Researcher: The target is an EthD family reductase from the Terrabacteria group.

Target sequence: MIRLQIFFAVDDDDRDAFEQMYHTVYVPALQRQQGYLGCSLLRRYPADVLDEFGGTPVPYTYQLELDFDTEENRRRWAASDDHEHAWTQASALATSVQSCGYDVVAAEPSVAPHAGPESRT

Starting minibinder sequence: GVRELLAYFAEKFGDPERFERAQEILVAQLRKRDKRIPEDPGPEETERLFEENEEDLRNQLEAALFA

The predicted pose of the binder on its target:
């Protein structure tokens, strides 16, 4: 299983547009792909919250994570027209972009973010 | 340098239109960070921008190919 992490620096004024683009453009593009296993979008904590963590500040405000079953299917996605269209919209909303790829060498079961129809937000 | 970097990525992209769009996106990103950059820089100014921002150019082009 392959995991890609894409790091976006997005100005505060563009946050809503970036998150809307993820939901309306990036997710549907990924869901059409052979070997797609899932994705998530992480919004970095505000700087004052990060200071309370004692962690090192990162120069990115968003992290997109996406999973593929094989490297072949990841390459197919990266070369596709669907990727070109989604990537163009995502990267145009950012001030900088970096990425890293990973082999997922171990993964443990976790509590689902949504536990059913009686879940509270 | 930048010319060698661009030649490497031109080959990896294959499609000249995709490669040109990836470069245009980098210029747009740089303009978000520095409003003094003109909206349509000429070829010489674009090369200077890429030389000054070679790490961002590499990162953007790598992400466009692999992510």
């Amino acid at each position: 299983m392959i995991r890609l992490q894409i790091f976006f620096a997005v100005d505060d004024d563009d946050r809503d547009a970036f998150e809307q683009m993820y939901h309306t453009v990036y997710v549907p593009a990924l869901q059409r792909q052979q070997g797609y296993l899932g994705c998530s979008l992480l919004r970095r904590y505000p700087a004052d919250v990060l200071d309370e963590f004692g962690g090192t500040p990162v120069p990115y405000t968003y992290q997109l994570e996406l999973d593929f079953d094989t490297e072949e299917n990841r390459r197919r996605w990266a070369a596709s027209d669907d990727h070109e269209h989604a990537w163009t919209q995502a990267s145009a909303l950012a001030t900088s972009v970096q990425s890293c790829g990973y082999d997922v060498v171990a993964a443990e079961p976790s509590v689902a973010p949504h536990a059913g129809p009686e879940s509270r937000t | 340098g930048v010319r060698e970097l661009l030649a490497y990525f031109a080959e990896k992209f294959g499609d000249p239109e995709r490669f040109e769009r990836a470069q245009e996106i980098l210029v747009a990103q740089l303009r978000k960070r520095d409003k003094r950059i003109p909206e349509d820089p000429g070829p010489e100014e674009t090369e200077r921008l890429f030389e000054e921002n070679e790490e961002d150019l590499r990162n953007q082009l790598e992400a466009a190919l692999f992510a």

Modeller: Every structure and outcome discussed here is a computational prediction rather than a measurement.

Researcher: The first step is A63K. The binder's A63, in helix 4, rests against the target's W87. What does lysine do there?

Modeller: The modelled interface deteriorates sharply, and the starting design remains the incumbent. The binder can no longer be placed reliably, so there are no new contacts to interpret. A long, charged side chain probably cannot fit where a methyl group meets the tryptophan.

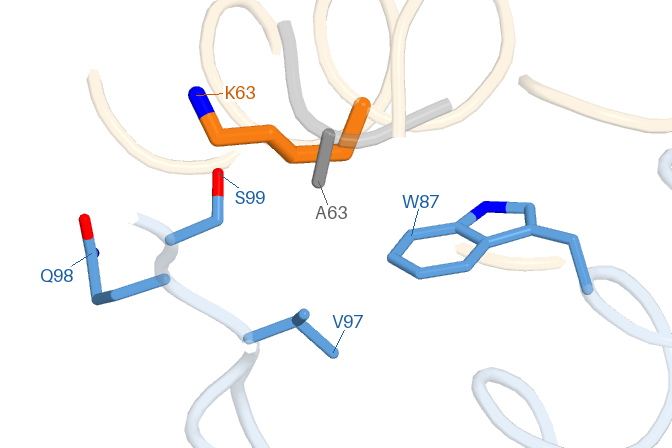
Binder replacement A63K, with the old side chain in gray, the new one in orange, and target residues W87, V97, Q98 and S99 in blue. Only one of the repeated predictions is pictured each time, with dashes for its possible hydrogen bonds; the discussion ignores those that don't recur across predictions.

Researcher: What about Q60F? This helix 4 glutamine only grazes the target's W87, S91 and V97.

Modeller: It ranks about the same and is not kept. Phenylalanine makes fuller contact with all three, and the binder's Q29 gains contact with the target's A94. A ring seems suited to this largely nonpolar patch, so the contacts leave the lack of improvement unexplained.

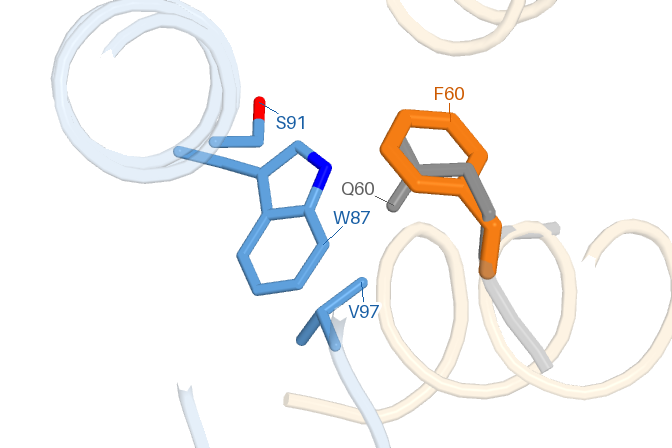
Binder replacement Q60F beside target residues W87, S91 and V97.

Researcher: The binder's terminal A67 touches the target's I6, and its backbone hydrogen-bonds to the target's W77 and H83. How does A67G fare?

Modeller: The ranking hardly moves, so alanine stays. Glycine loses the I6 contact, while its backbone bonds to the target's Y26 and W77. Backbone bonding may be enough to hold the chain end at this stage.

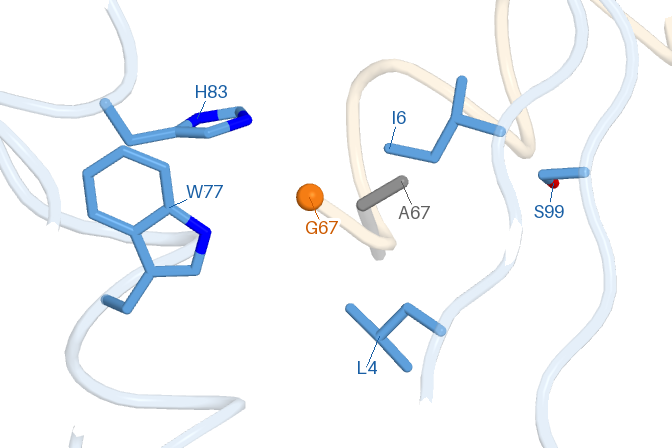
Binder replacement A67G among target residues L4, I6, W77, H83 and S99.

Researcher: And E54P, at a binder position in helix 4 with no lasting contact with the target?

Modeller: The two designs are about level, and the incumbent stands. Proline makes no lasting contact either. It often disrupts helices, but this position appears to tolerate it.

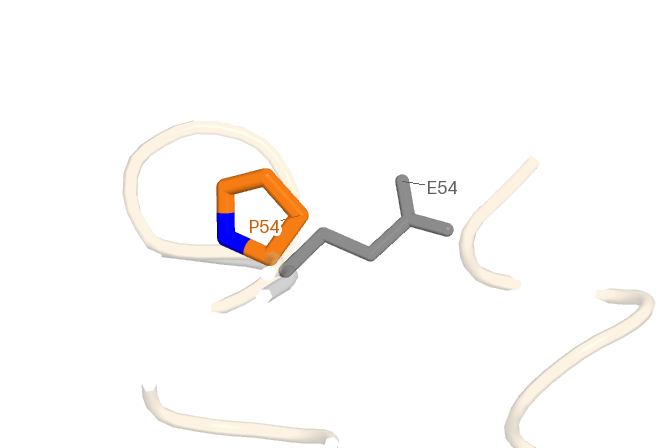
Binder replacement E54P, with no target residue near enough to draw.

Researcher: The binder's A64, also in helix 4, lies against the target's W87. What happens with A64V?

Modeller: That gives a poorer predicted binder and is dropped. Valine still meets W87, but the salt bridge between the binder's R18 and the target's E84 disappears. A branched side chain, bulkier and less comfortable in a helix, may shift how the binder sits.

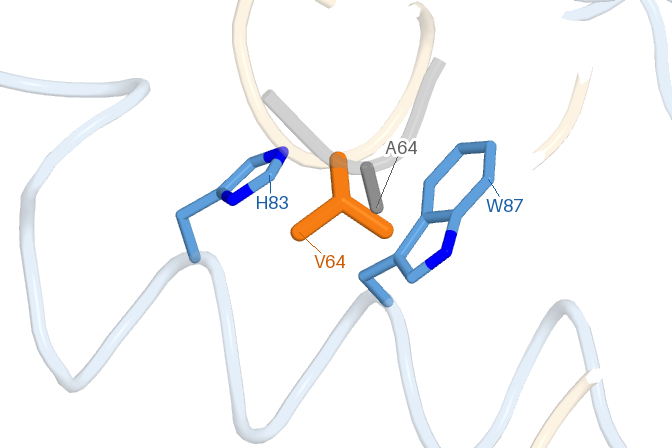
Binder replacement A64V beside target residues H83 and W87.

Researcher: At the end of helix 4, the binder's F66 leans on the target's R74 and hydrogen-bonds to it through the backbone. What does F66L do?

Modeller: The modelled interface improves, making this the new incumbent. Leucine keeps both interactions with R74 and also reaches the target's L4, S99 and C100. New backbone hydrogen bonds join the binder's L65 to the target's R74, and the binder's A67 to the target's Y26. The smaller hydrophobic side chain probably fits better against the target's strands, letting the whole chain end settle.

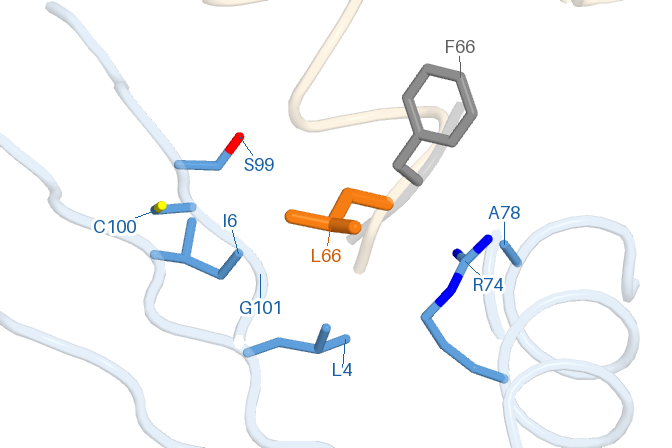
Binder replacement F66L among target residues L4, R74, S99 and C100.

Researcher: Then comes L66E, replacing that leucine where it touches the target's L4, R74, S99 and C100.

Modeller: It ranks worse, so leucine stays. Glutamate keeps the backbone bond to R74 and hydrogen-bonds to S99, but leucine's packing is gone, as is the bond from the binder's L65 to R74. The binder's A63 and A67 gain contacts with the target's V97 and W87, respectively. Even with an arginine nearby, the site seems to prefer nonpolar filling to a negative charge.

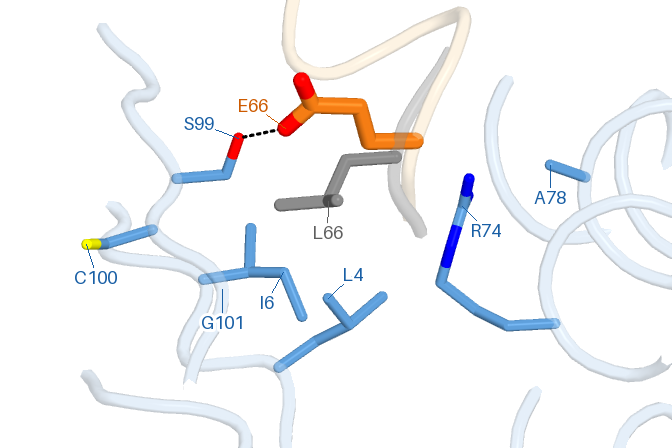
Binder replacement L66E among target residues L4, R74, S99 and C100.

Researcher: In helix 2, the binder's R18 lies against the target's E84, forms a salt bridge with it, and hydrogen-bonds to the backbone of the target's A78. What about R18K?

Modeller: There is no clear change by the score, and arginine is retained. Lysine still touches E84, but its salt bridge goes to the target's D81 and its hydrogen bond to the backbone of the target's A79. This acidic stretch apparently offers partners for either positive side chain.

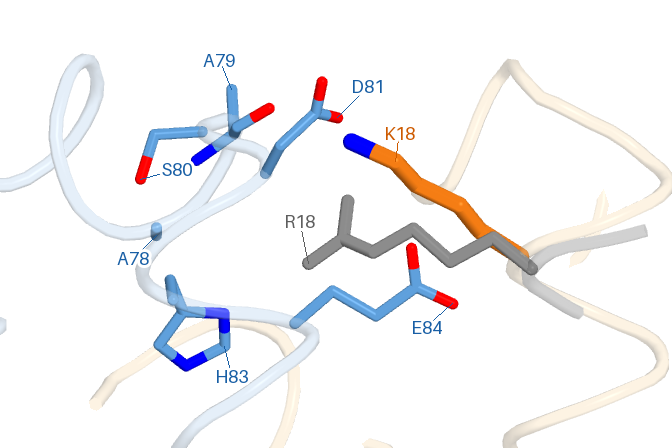
Binder replacement R18K near target residues A78, A79, D81 and E84.

Researcher: The binder's N59, in helix 4, contacts the target's Q98. How does N59L compare?

Modeller: By the model it is less likely to bind, and it is set aside. Leucine also contacts Q98, so the contacts do not explain the drop. A polar amide may simply be a better neighbour for that glutamine.

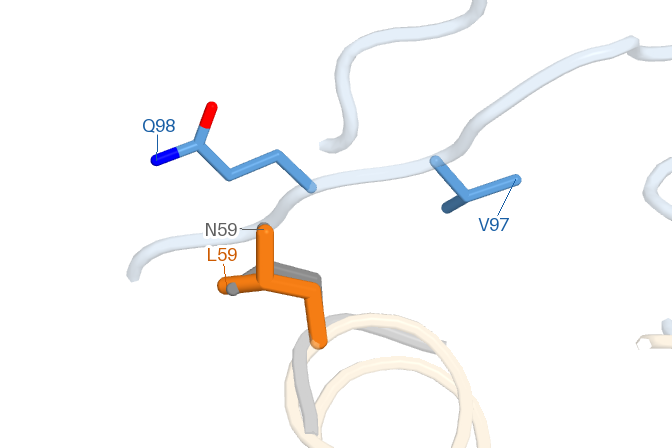
Binder replacement N59L beside target residues V97 and Q98.

Researcher: This step repeats Q60F, now on the incumbent carrying F66L. The glutamine again only brushes the target's W87, S91 and V97.

Modeller: This time the design is a better predicted binder and becomes the incumbent. The ring settles against all three, while the binder's Q29 gains a hydrogen bond to the backbone of the target's A94 and a contact with the target's S96. Only F66L separates this from the earlier attempt, which suggests that the ring pays off once the chain end is better seated. A neutral replacement can become useful in another background.

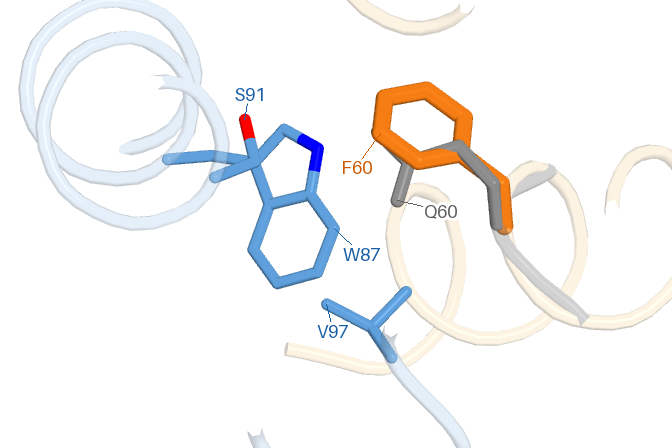
Binder replacement Q60F with target residues W87, S91 and V97.

Researcher: What of L5I? The binder's L5 is in helix 1 and has no consistent contact with the target.

Modeller: The ranking is essentially unchanged, and the replacement is not carried forward. Isoleucine does not engage the target either, so this conservative swap probably leaves the interface alone.

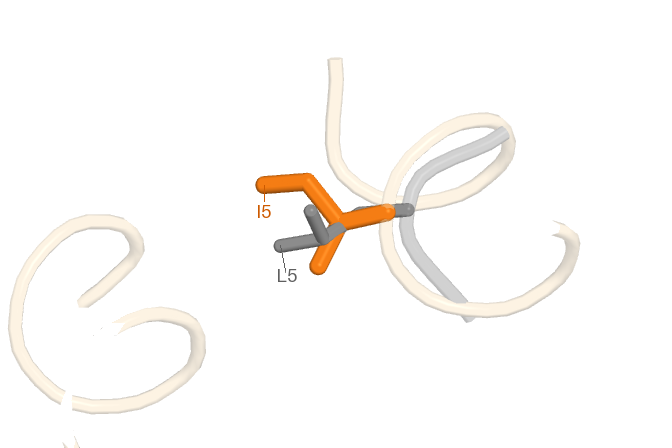
Binder replacement L5I, with no target residue close enough to show.

Researcher: Back at the binder's N59, next to the target's Q98, what does N59V give?

Modeller: A far poorer predicted binder, so asparagine stays. Valine keeps the Q98 contact, but the binder's A67 loses touch with the target's L66. Branching close to the backbone may disturb helix 4 and the chain end beyond it.

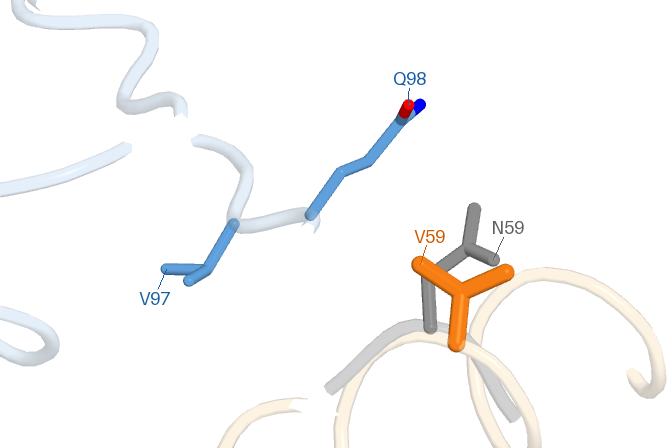
Binder replacement N59V beside target residues V97 and Q98.

Researcher: And N59Y, putting tyrosine where that asparagine meets the target's Q98?

Modeller: It is inferior by the score and is not kept. Tyrosine touches Q98 too, so again the contacts offer no explanation. With leucine, valine and tyrosine all falling behind, the position seems to favor a compact, polar side chain.

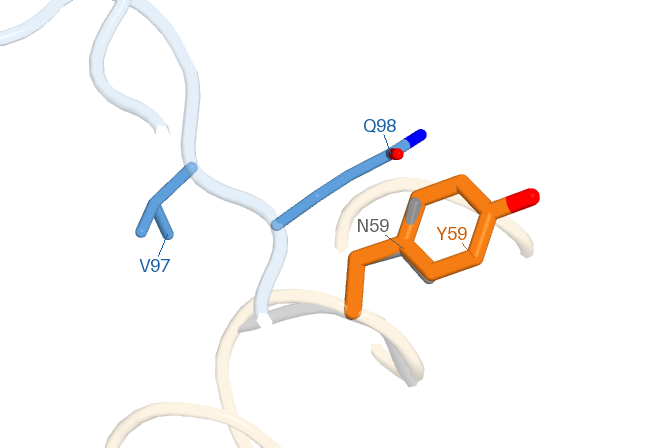
Binder replacement N59Y beside target residues V97 and Q98.

Researcher: In the incumbent, the binder's A67 nestles against the target's L4, I6 and L66, with backbone hydrogen bonds to the target's Y26 and H83. What follows from A67N?

Modeller: The design ranks far worse and is discarded. Asparagine touches the target's I6 and W87, losing L4 and L66, and its backbone bonding moves to the target's W77. The target's A94 also loses its hydrogen bond from the binder's Q29 and its contact with the binder's K32. A larger, polar group probably fits this hydrophobic recess badly enough to disturb distant contacts.

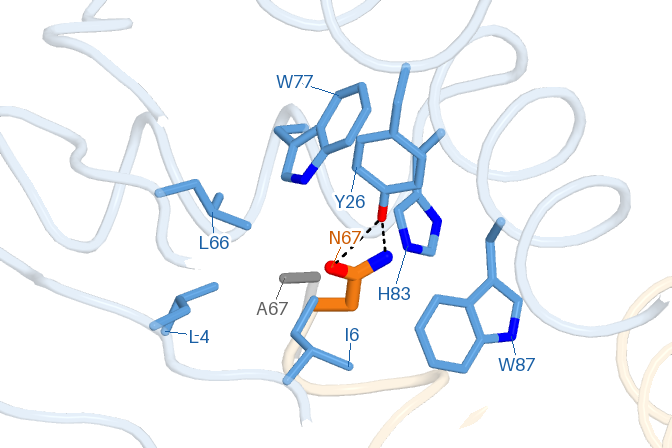
Binder replacement A67N among target residues L4, I6, Y26, L66, W77, H83 and W87.

Researcher: The binder's F60 covers the target's W87, S91 and V97. How does F60D turn out?

Modeller: The modelled interface deteriorates greatly, and phenylalanine remains. Aspartate only skims W87 and V97, and the binder's R18, I25 and Q29 lose packing against the target's E84, S91 and A94, respectively. A short, charged side chain likely leaves the nonpolar patch uncovered and loosens helix 2 as well.

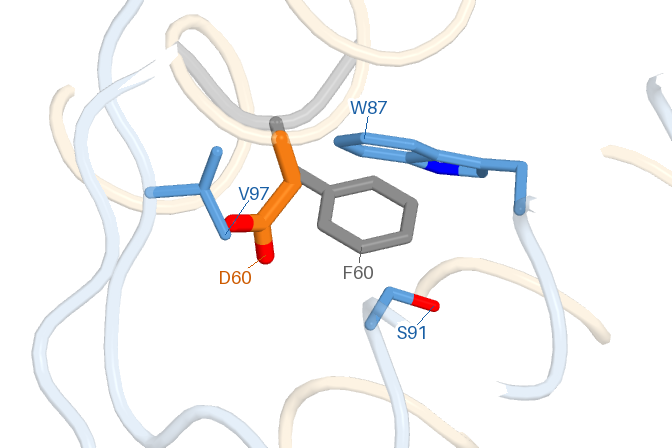
Binder replacement F60D beside target residues W87, S91 and V97.

Researcher: What about A67V, replacing the terminal alanine that sits against the target's L4, I6 and L66?

Modeller: It ranks worse, leaving the incumbent in place. Valine keeps the target's L4 and I6 but trades L66 for W87, and its backbone bonds to the target's Y26, W77 and H83. The added hydrogen bond does not rescue it. Since valine is nonpolar, size is the likely problem, with polarity perhaps adding to asparagine's larger penalty.

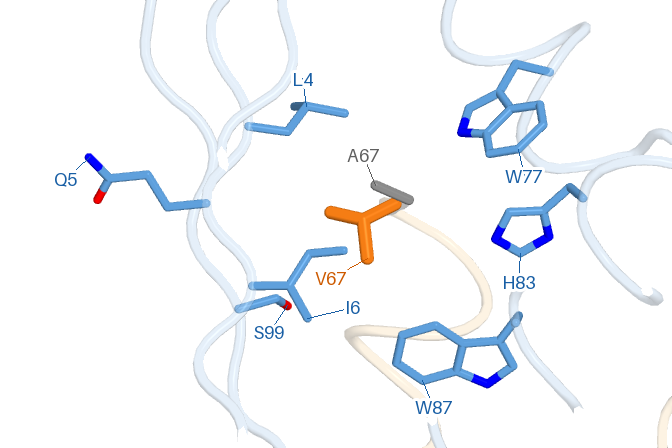
Binder replacement A67V among target residues L4, I6, W77, H83 and W87.

Researcher: In helix 2, the binder's I25 touches the target's T88 and S91. What does I25Q do?

Modeller: It is superior by the score and becomes the incumbent. Glutamine gives up S91 but stays against T88 and hydrogen-bonds to it, while the binder's A63 gains contact with the target's I6. The amide probably suits threonine's hydroxyl group, for which isoleucine offers no partner.

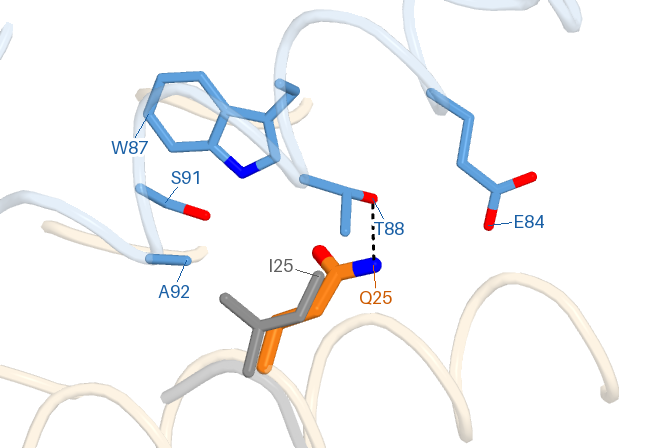
Binder replacement I25Q near target residues E84, W87, T88, S91 and A92.

Researcher: Which design is best overall?

Modeller: The one carrying F66L, Q60F and I25Q. It ranks far better than the start, and its interface is predicted with confidence.

Final sequence: GVRELLAYFAEKFGDPERFERAQEQLVAQLRKRDKRIPEDPGPEETERLFEENEEDLRNFLEAALLA

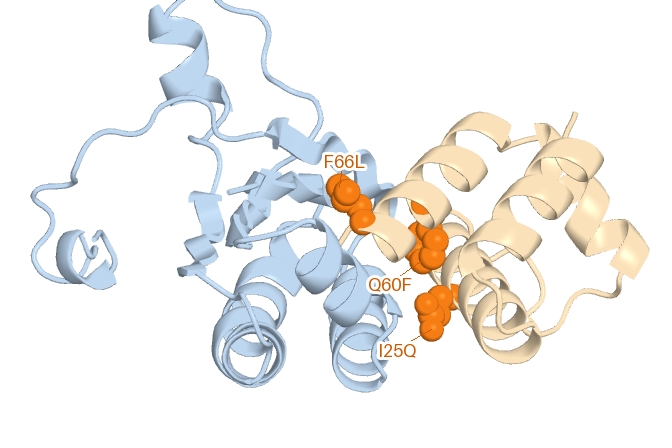
The whole final complex, with the target in pale blue, the binder in pale orange, and side chains that differ from the start as orange spheres.

Researcher: So what does this target want from a binder?

Modeller: The predictions favor a closely fitted, nonpolar face on helix 4. That means leucine at binder position 66, against the target's strands, and, with that in place, phenylalanine at 60 over the target's W87, S91 and V97. Binder positions 63, 64 and 67 do best small, and 59 with its compact, polar asparagine. The backbone of the chain end supplies hydrogen bonds to the target's R74, Y26 and H83.

On helix 2 they favor polar partners: binder Q25 for the target's T88, binder Q29 for the target backbone at S91 and A94, and a positive residue at 18. The binder's R21 and K32 form salt bridges with the target's E84 and D14, though no step tests them. The predictions argue against negative charge at binder positions 60 and 66, extra bulk at 63, 64 and 67, and hydrophobic or aromatic replacements at 59.